Interviewer: This site on a bacterial DUF3630 family protein mixes greasy helical surface with charged side chains. How can a nanobody cover the one while giving the other polar partners? Here are the sequences, numbered sequentially along each chain.

Target: MSGLKNILFSDKPGKPLEVDICAVPGWDGFDKLIQFLKNEYSVEIINCIDGPDARRWTLKAEGQEFELRHEDPYGNSLVAPTSASESIVRKIALDLEKRLAHLR

Starting nanobody: QVQLQESGGGLVQAGGSLRLSCAASGSFSSFYTMGWYRQAPGKQRELVAAITSGGNTNYANSVKGRFTISRDNAANTVYLQMNSLKPEDTAVYYCNVGLFDFFSDDEDYWGQGTQVTVSS

Predicted complex (target, then binder):
Amino acid sequence: MSGLKNILFSDKPGKPLEVDICAVPGWDGFDKLIQFLKNEYSVEIINCIDGPDARRWTLKAEGQEFELRHEDPYGNSLVAPTSASESIVRKIALDLEKRLAHLR
Amino acid sequence: QVQLQESGGGLVQAGGSLRLSCAASGSFSSFYTMGWYRQAPGKQRELVAAITSGGNTNYANSVKGRFTISRDNAANTVYLQMNSLKPEDTAVYYCNVGLFDFFSDDEDYWGQGTQVTVSS
């Protein structure tokens, strides 16, 4: 499903919105995504949890909290934990899709 | 490969104004920050102002309220409007483009510099 797309939305009923950033999968890619978010969205980092094969960072932008997650071997994803945070996550995801298309 | 062309420097009396321009050409990634640094004789190069592709700006405290950075993304050009100039603003001003890339190291490109001299 994900190998041909830069971004993949998982918008299932009863579950938080999750957006796989398929084009930027690795551990170092997570750091690049954080740098992008800080530069373009002025995100505030609320909490950082790094394990040996996973990362879960809580970020805030435009008044809403959301997460950037990494899980080996699956990659990096944005998660909107509430319906209120879905709009900022969708905004970022669509922006990334546009920018990643220009890089490729 | 990015090439930078600065213009707009010169000699001006204290209290005056200058407008610097920097046009960037070449191959770009989709993300880049443009900005201005300056270096006075015997001093370290310092950030003056920067603007991201999304329009977020950052200014050195010594220029806030007096300098304004702006960019024209269609022309790949950054501008620095310098008002209320002081002798301590005398320096060579360098245009900078910082390229961000998800898949490789970041790259910086620098202009040749343009002299700004503010006489008292």
């Amino acid at each position: 499903m994900s190998g041909l797309k830069n971004i993949l939305f998982s918008d299932k009923p009863g579950k938080p919105l999750e957006v796989d950033i398929c084009a930027v999968p690795g551990w170092d890619g997570f750091d690049k995504l954080i740098q992008f978010l800080k530069n373009e969205y002025s995100v505030e980092i609320i909490n950082c949890i790094d394990g040996p094969d996973a990362r879960r960072w809580t970020l805030k932008a435009e008044g809403q909290e959301f997460e950037l997650r990494h899980e080996d071997p699956y990659g990096n994803s944005l998660v909107a934990p509430t319906s209120a945070s879905e709009s900022i996550v969708r905004k970022i995801a669509l922006d990334l899709e546009k920018r990643l298309a220009h890089l490729r | 490969q990015v090439q930078l062309q600065e213009s707009g420097g010169g000699l001006v009396q204290a209290g005056g104004s200058l407008r610097l321009s920097c046009a960037a050409s070449g191959s770009f990634s989709s993300f880049y920050t443009m900005g201005w640094y300056r270096q006075a004789p015997g001093k370290q190069r310092e950030l003056v102002a920067a603007i991201t592709s999304g329009g977020n700006t950052n200014y050195a405290n010594s220029v806030k309220g007096r300098f304004t950075i702006s960019r024209d993304n269609a022309a790949n050009t950054v501008y620095l409007q310098m008002n209320s100039l002081k002798p301590e603003d005398t320096a060579v001003y360098y245009c900078n483009v910082g390229l961000f890339d998800f898949f490789s190291d970041d790259e910086d490109y620098w202009g040749q510099g343009t002299q700004v001299t503010v006489s008292s």

Designer: Every structure and outcome here is predicted, with no binding measurements behind it. The binder's CDR3 starts with Phe102 against the target's Val24, Lys32, Leu33, Phe36, Leu96 and Leu100. CDR2 hydrogen-bonds to target Asn39, Glu40, Ser42 and Arg99, while CDR1 meets Phe36 and Arg99. Each change is to the binder, and is compared with the template, the best design so far.

Interviewer: What happens with Asn56Asp/Phe102Gln?

Designer: It ranks far lower, with no reliable pose. Asn56 had bonded to the target's Asn39 backbone and Ser42. Aspartate brings negative charge near Glu40, and glutamine puts a polar amide on the greasy patch. Either could be responsible.

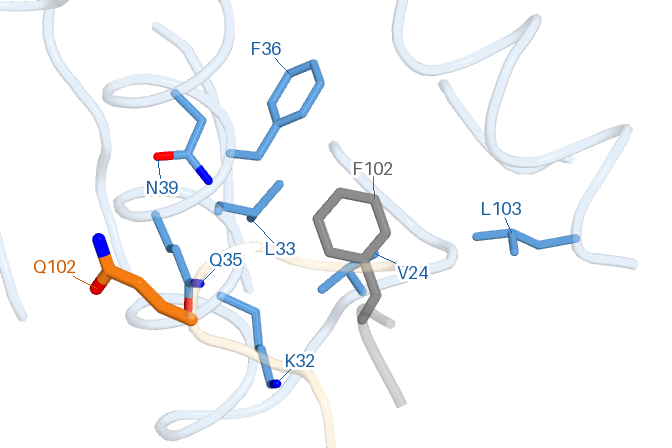
Phe102Gln overlaid on the earlier pose near Val24, Leu33 and Phe36, with the old side chain gray, the new one orange and target residues blue. In every panel, a dashed line is a polar contact in that particular model; the discussion ignores those that don't recur across predictions.

Interviewer: And Phe102Lys alone?

Designer: The modelled interface deteriorates sharply, and its geometry becomes uncertain. Burying a charge where the ring touched the target's leucines and Phe36 is probably too costly.

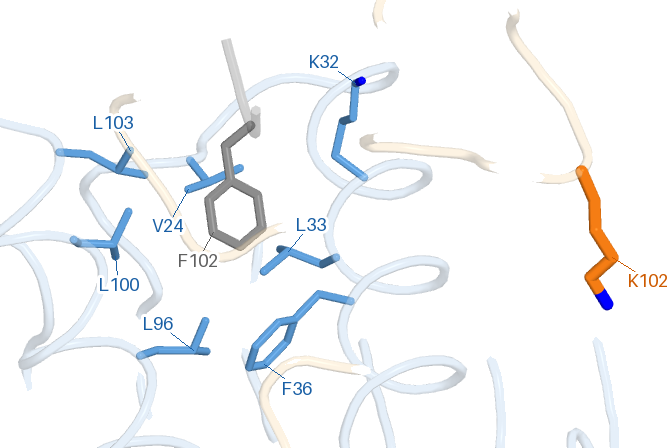
Phe102Lys overlaid on the earlier pose near Leu33, Phe36 and Leu96.

Interviewer: What about Gly54Lys in CDR2?

Designer: That ranks lower. Glycine's backbone had bonded to target Glu40. Lysine might seem a natural partner for that acid, but no dependable pose emerges.

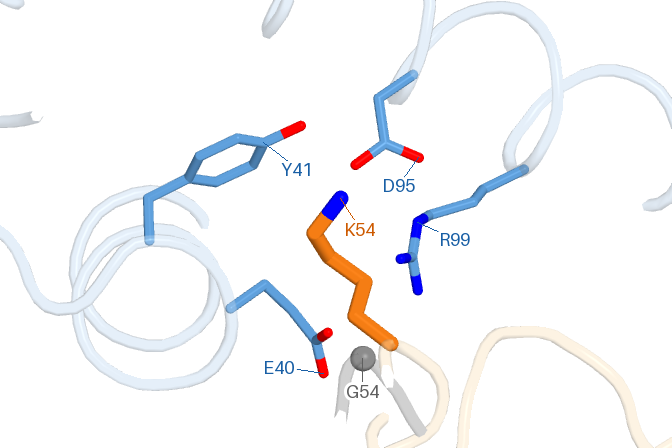
Gly54Lys with target Glu40, Tyr41 and Arg99.

Interviewer: How does Phe102Trp fare?

Designer: The modelled interface improves, making this the template. Tryptophan keeps phenylalanine's partners and also reaches target Leu103, although binder Phe100 loses touch with Phe36. The larger ring seems to cover the patch more fully.

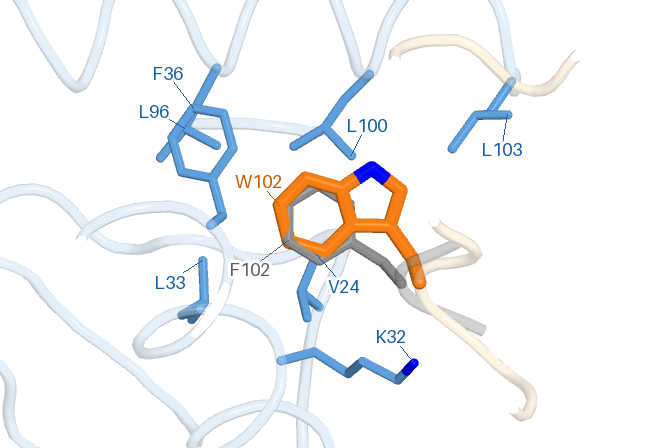
Phe102Trp among target Val24, Phe36, Leu100 and Leu103.

Interviewer: What does Ser53Thr/Trp102Phe do?

Designer: It ranks about level, so the template stays. Threonine loses serine's bond to target Arg99, and position 102 gives up Leu103. Meanwhile, binder Phe100 regains Phe36 and Phe103 meets Leu100, which may compensate.

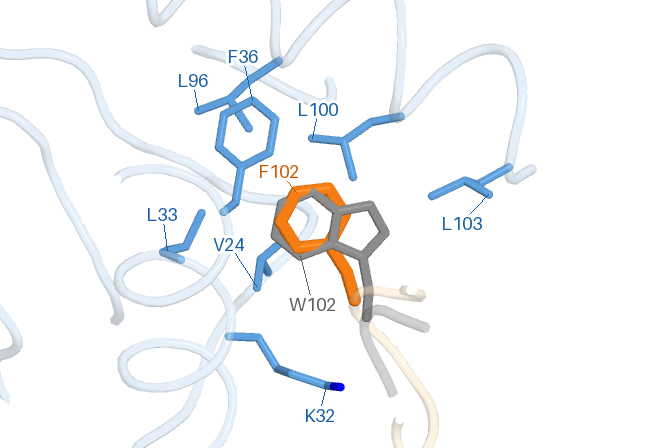
Trp102Phe among target Phe36, Leu100 and Leu103.

Interviewer: And Ser30Ile in CDR1?

Designer: The design ranks lower. Serine only grazes target Arg99 in this template, whereas isoleucine rests against it. That added contact doesn't explain the decline.

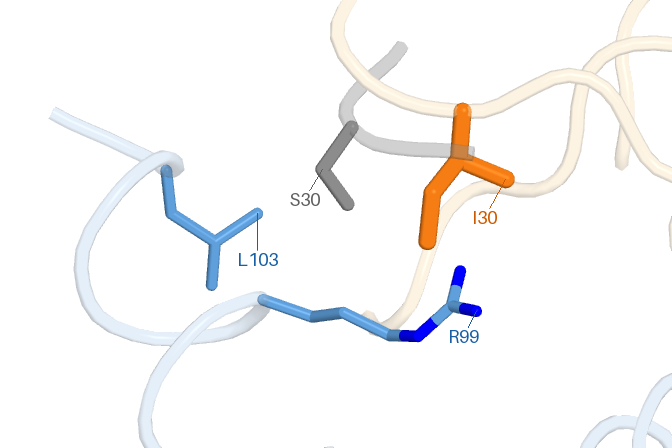
Ser30Ile beside target Arg99 and Leu103.

Interviewer: How about Trp102Leu?

Designer: It ranks much lower and cannot be placed with confidence. Leucine is hydrophobic, but presumably lacks the broad, flat face that tryptophan spreads across the patch.

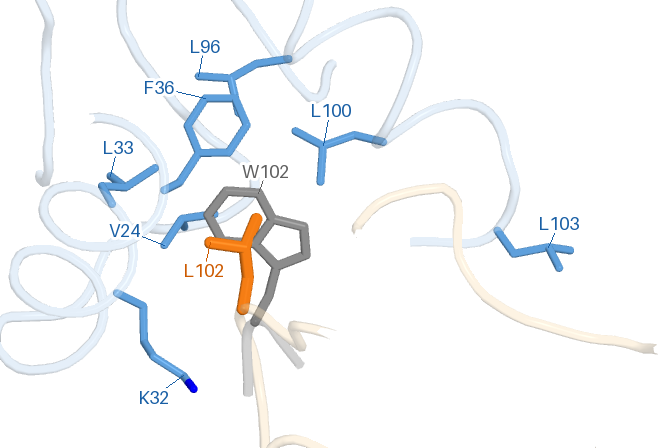
Trp102Leu with target Val24, Leu33, Phe36 and Leu96.

Interviewer: What comes of Gly54Tyr/Asp105Phe?

Designer: A severe deterioration, leaving no trustworthy pose. In the template, Gly54 just brushes target Glu40 and Arg99, and Asp105 in CDR3 brushes Lys32. Both changes bring bulky rings to charged surroundings, but their effects can't be separated.

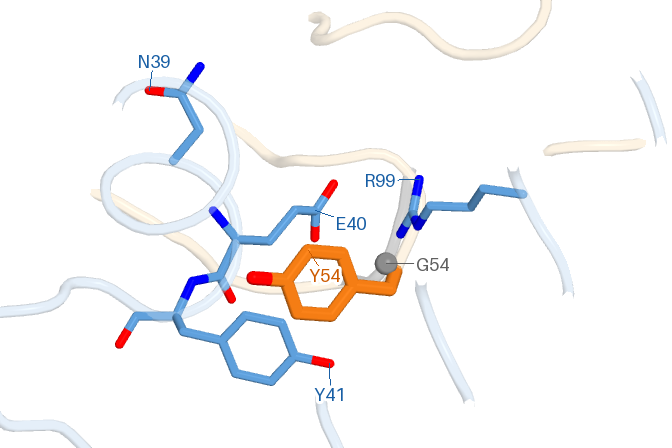
Gly54Tyr overlaid on the earlier pose near Glu40, Tyr41 and Arg99.

Interviewer: And Phe100Tyr/Phe103Tyr in CDR3?

Designer: This ranks higher and becomes the template. Position 100 keeps target Gln35 but leaves Lys32, while 103 trades contact with Leu103 for a hydrogen bond to the Ala23 backbone. Binder Phe31 also gains Gln35, and Ser53's backbone bonds to Glu40. Hydroxyls may suit the patch's polar rim, though neither change can take sole credit.

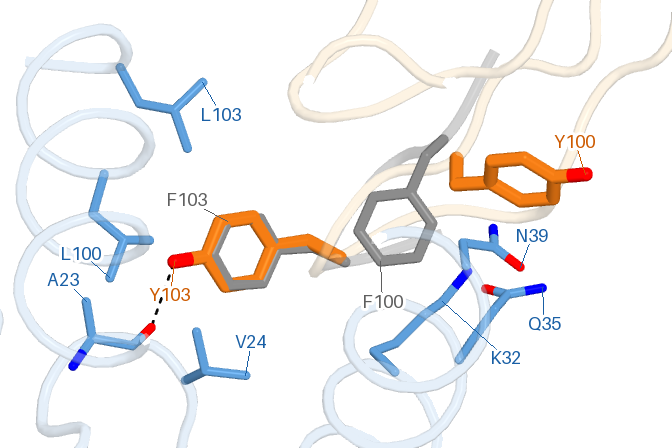
Phe100Tyr and Phe103Tyr with target Ala23, Lys32 and Gln35.

Interviewer: Where does Tyr100Phe/Asp101Asn land?

Designer: Lower than the template. Phenylalanine recovers target Lys32, and Asn101 keeps the backbone bond to it. However, binder Phe31 loses Gln35, and the backbone bonds from Ser30 to Arg99 and Ser53 to Glu40 disappear. Removing the hydroxyl, the charge or both may shift the other loops.

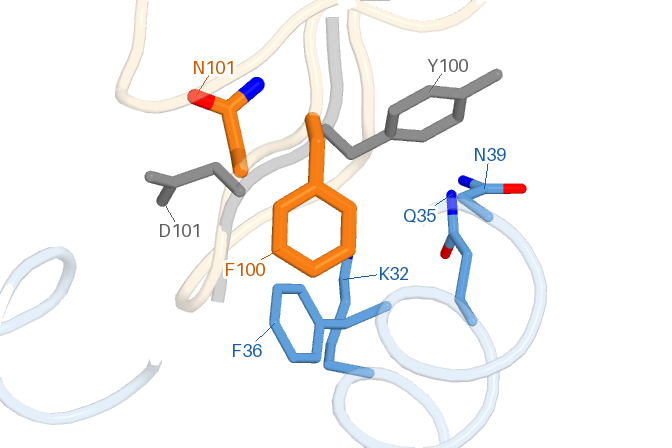
Tyr100Phe and Asp101Asn near target Lys32, Gln35 and Phe36.

Interviewer: What about Ser53Arg?

Designer: It ranks far lower, without a credible pose. Serine had bonded to both target Glu40 and Arg99. Arginine is probably too long for that space, and Arg99 may repel it.

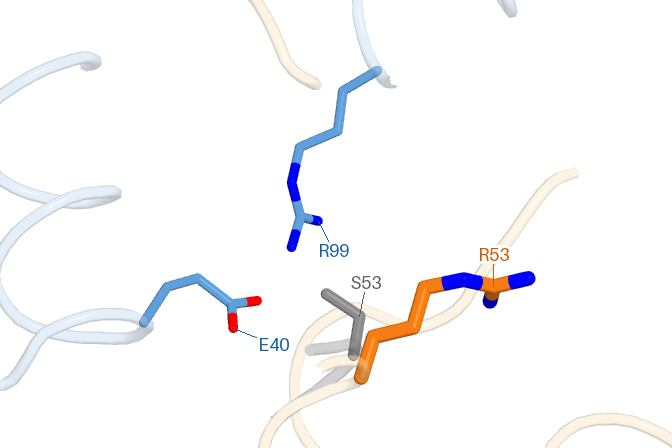
Ser53Arg overlaid on the earlier pose beside Glu40 and Arg99.

Interviewer: And Gly54Asn?

Designer: The modelled interface deteriorates. Asparagine keeps the backbone bond to target Glu40 and adds bonds and packing there. But binder Asn56 abandons Asn39 and Ser42 for the Glu40 backbone, so the local gain may come at a neighbour's expense.

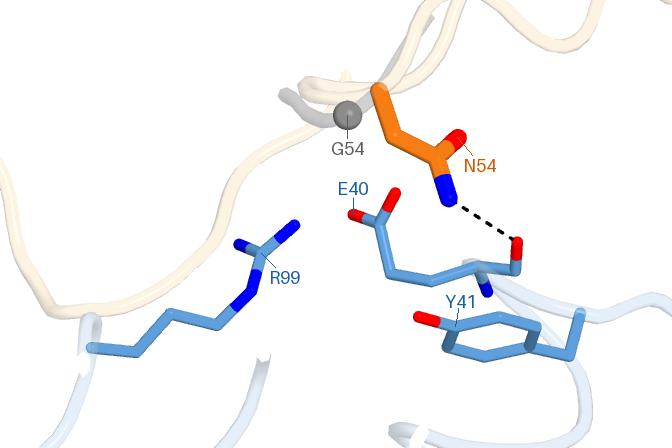
Gly54Asn beside target Glu40, Tyr41 and Arg99.

Interviewer: How does Tyr100Phe/Trp102Phe compare?

Designer: It ranks much lower. Position 102 keeps the same partners, and Phe100 adds target Lys32 and Phe36. Binder Phe31 swaps Gln35 for Arg99, and Ser53 loses its backbone bond to Glu40. Both designs with Tyr100Phe lose that bond and the Gln35 contact, hinting that tyrosine helps seat the other loops, though neither isolates it.

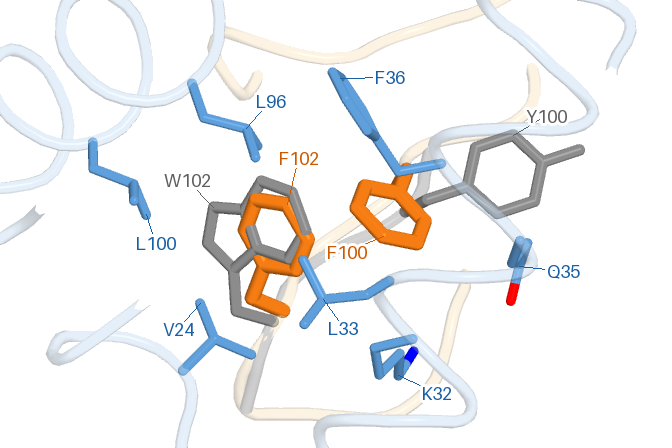
Tyr100Phe and Trp102Phe with target Lys32, Gln35 and Phe36.

Interviewer: What does Thr52Ser do in CDR2?

Designer: The modelled interface improves, and the change joins the template. Like threonine, serine bonds to target Glu40 and lies against it, while binder Thr33 now touches Asn39. Dropping a methyl group may let the loops settle closer.

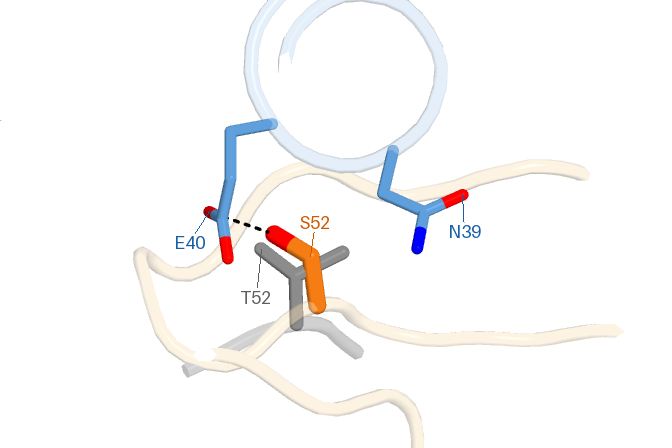
Thr52Ser beside target Asn39 and Glu40.

Interviewer: And Ser53Arg on this template?

Designer: Again it ranks far lower, with no convincing pose to replace serine's bonds to target Glu40 and Arg99. A smaller neighbour apparently doesn't make room for arginine.

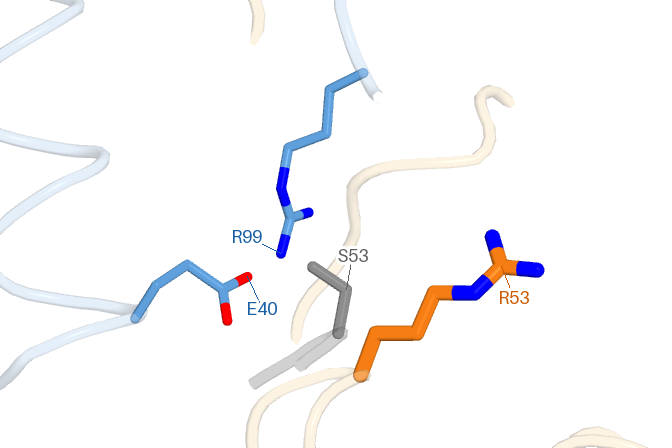
Ser53Arg overlaid on the earlier pose near Glu40 and Arg99.

Interviewer: What about Ser53Met?

Designer: The modelled interface deteriorates greatly. The backbone bond to target Glu40 survives, but the side-chain bonds to Glu40 and Arg99 go, as does binder Ser30's bond to Arg99. Methionine is neutral, so length and the missing hydroxyl are likely problems.

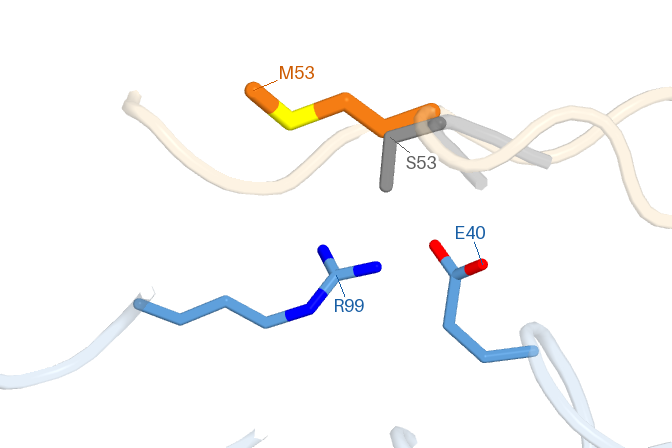
Ser53Met beside target Glu40 and Arg99.

Interviewer: And Gly54Ala?

Designer: That ranks far lower, and the pose that held glycine's backbone against target Glu40 is no longer reliable. The larger asparagine kept a pose, so size alone can't explain it. The loop may need a backbone shape that glycine adopts most easily.

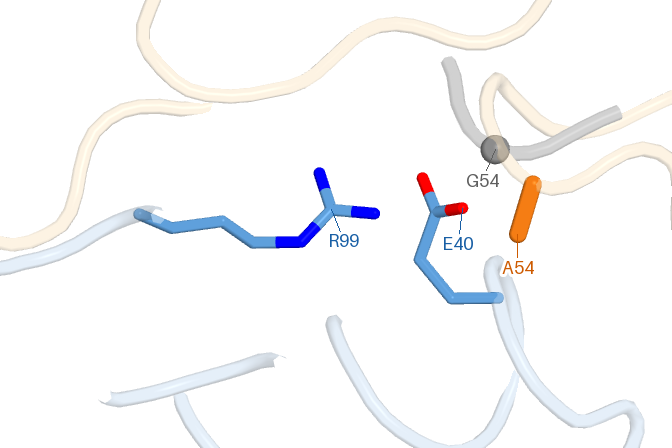
Gly54Ala beside target Glu40 and Arg99.

Interviewer: Which design is best overall?

Designer: The one carrying Thr52Ser/Phe100Tyr/Phe102Trp/Phe103Tyr. It ranks far higher than the start, though its predicted interface is only moderately confident.

Its sequence: QVQLQESGGGLVQAGGSLRLSCAASGSFSSFYTMGWYRQAPGKQRELVAAISSGGNTNYANSVKGRFTISRDNAANTVYLQMNSLKPEDTAVYYCNVGLYDWYSDDEDYWGQGTQVTVSS

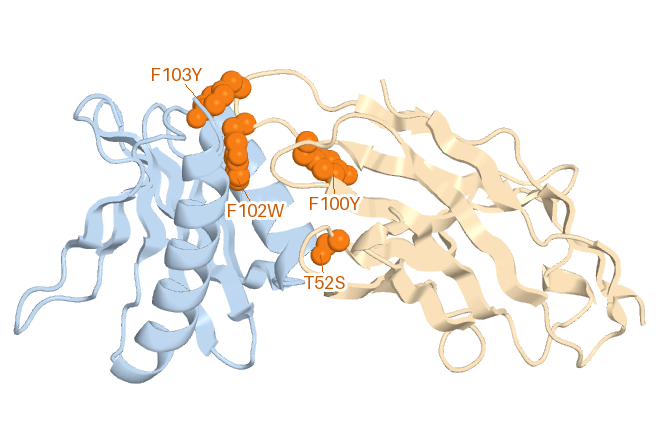
The final complex, with the target pale blue, the binder pale orange and the side chains that differ from the start as orange spheres.

Interviewer: So what does this target want from a binder?

Designer: The predictions favor a large aromatic at binder position 102, preferably tryptophan, on the patch around target Val24, Leu33, Phe36, Leu96 and Leu100. Beside it they favor tyrosines at 100 and 103, taken as a pair, facing Gln35 and the Ala23 backbone. Target Lys32 is held by the backbones of binder Asp101 and Ser104 and a salt bridge from Asp106, while binder Phe31 covers Gln35 and Phe36.

Around target Glu40, they favor a compact CDR2, with serines at 52 and 53, glycine at 54, and Asn56 reaching Asn39 and Ser42. They argue against lysine or leucine at 102, isoleucine at 30, long side chains at 53 and replacing Gly54, even when the replacement adds contacts.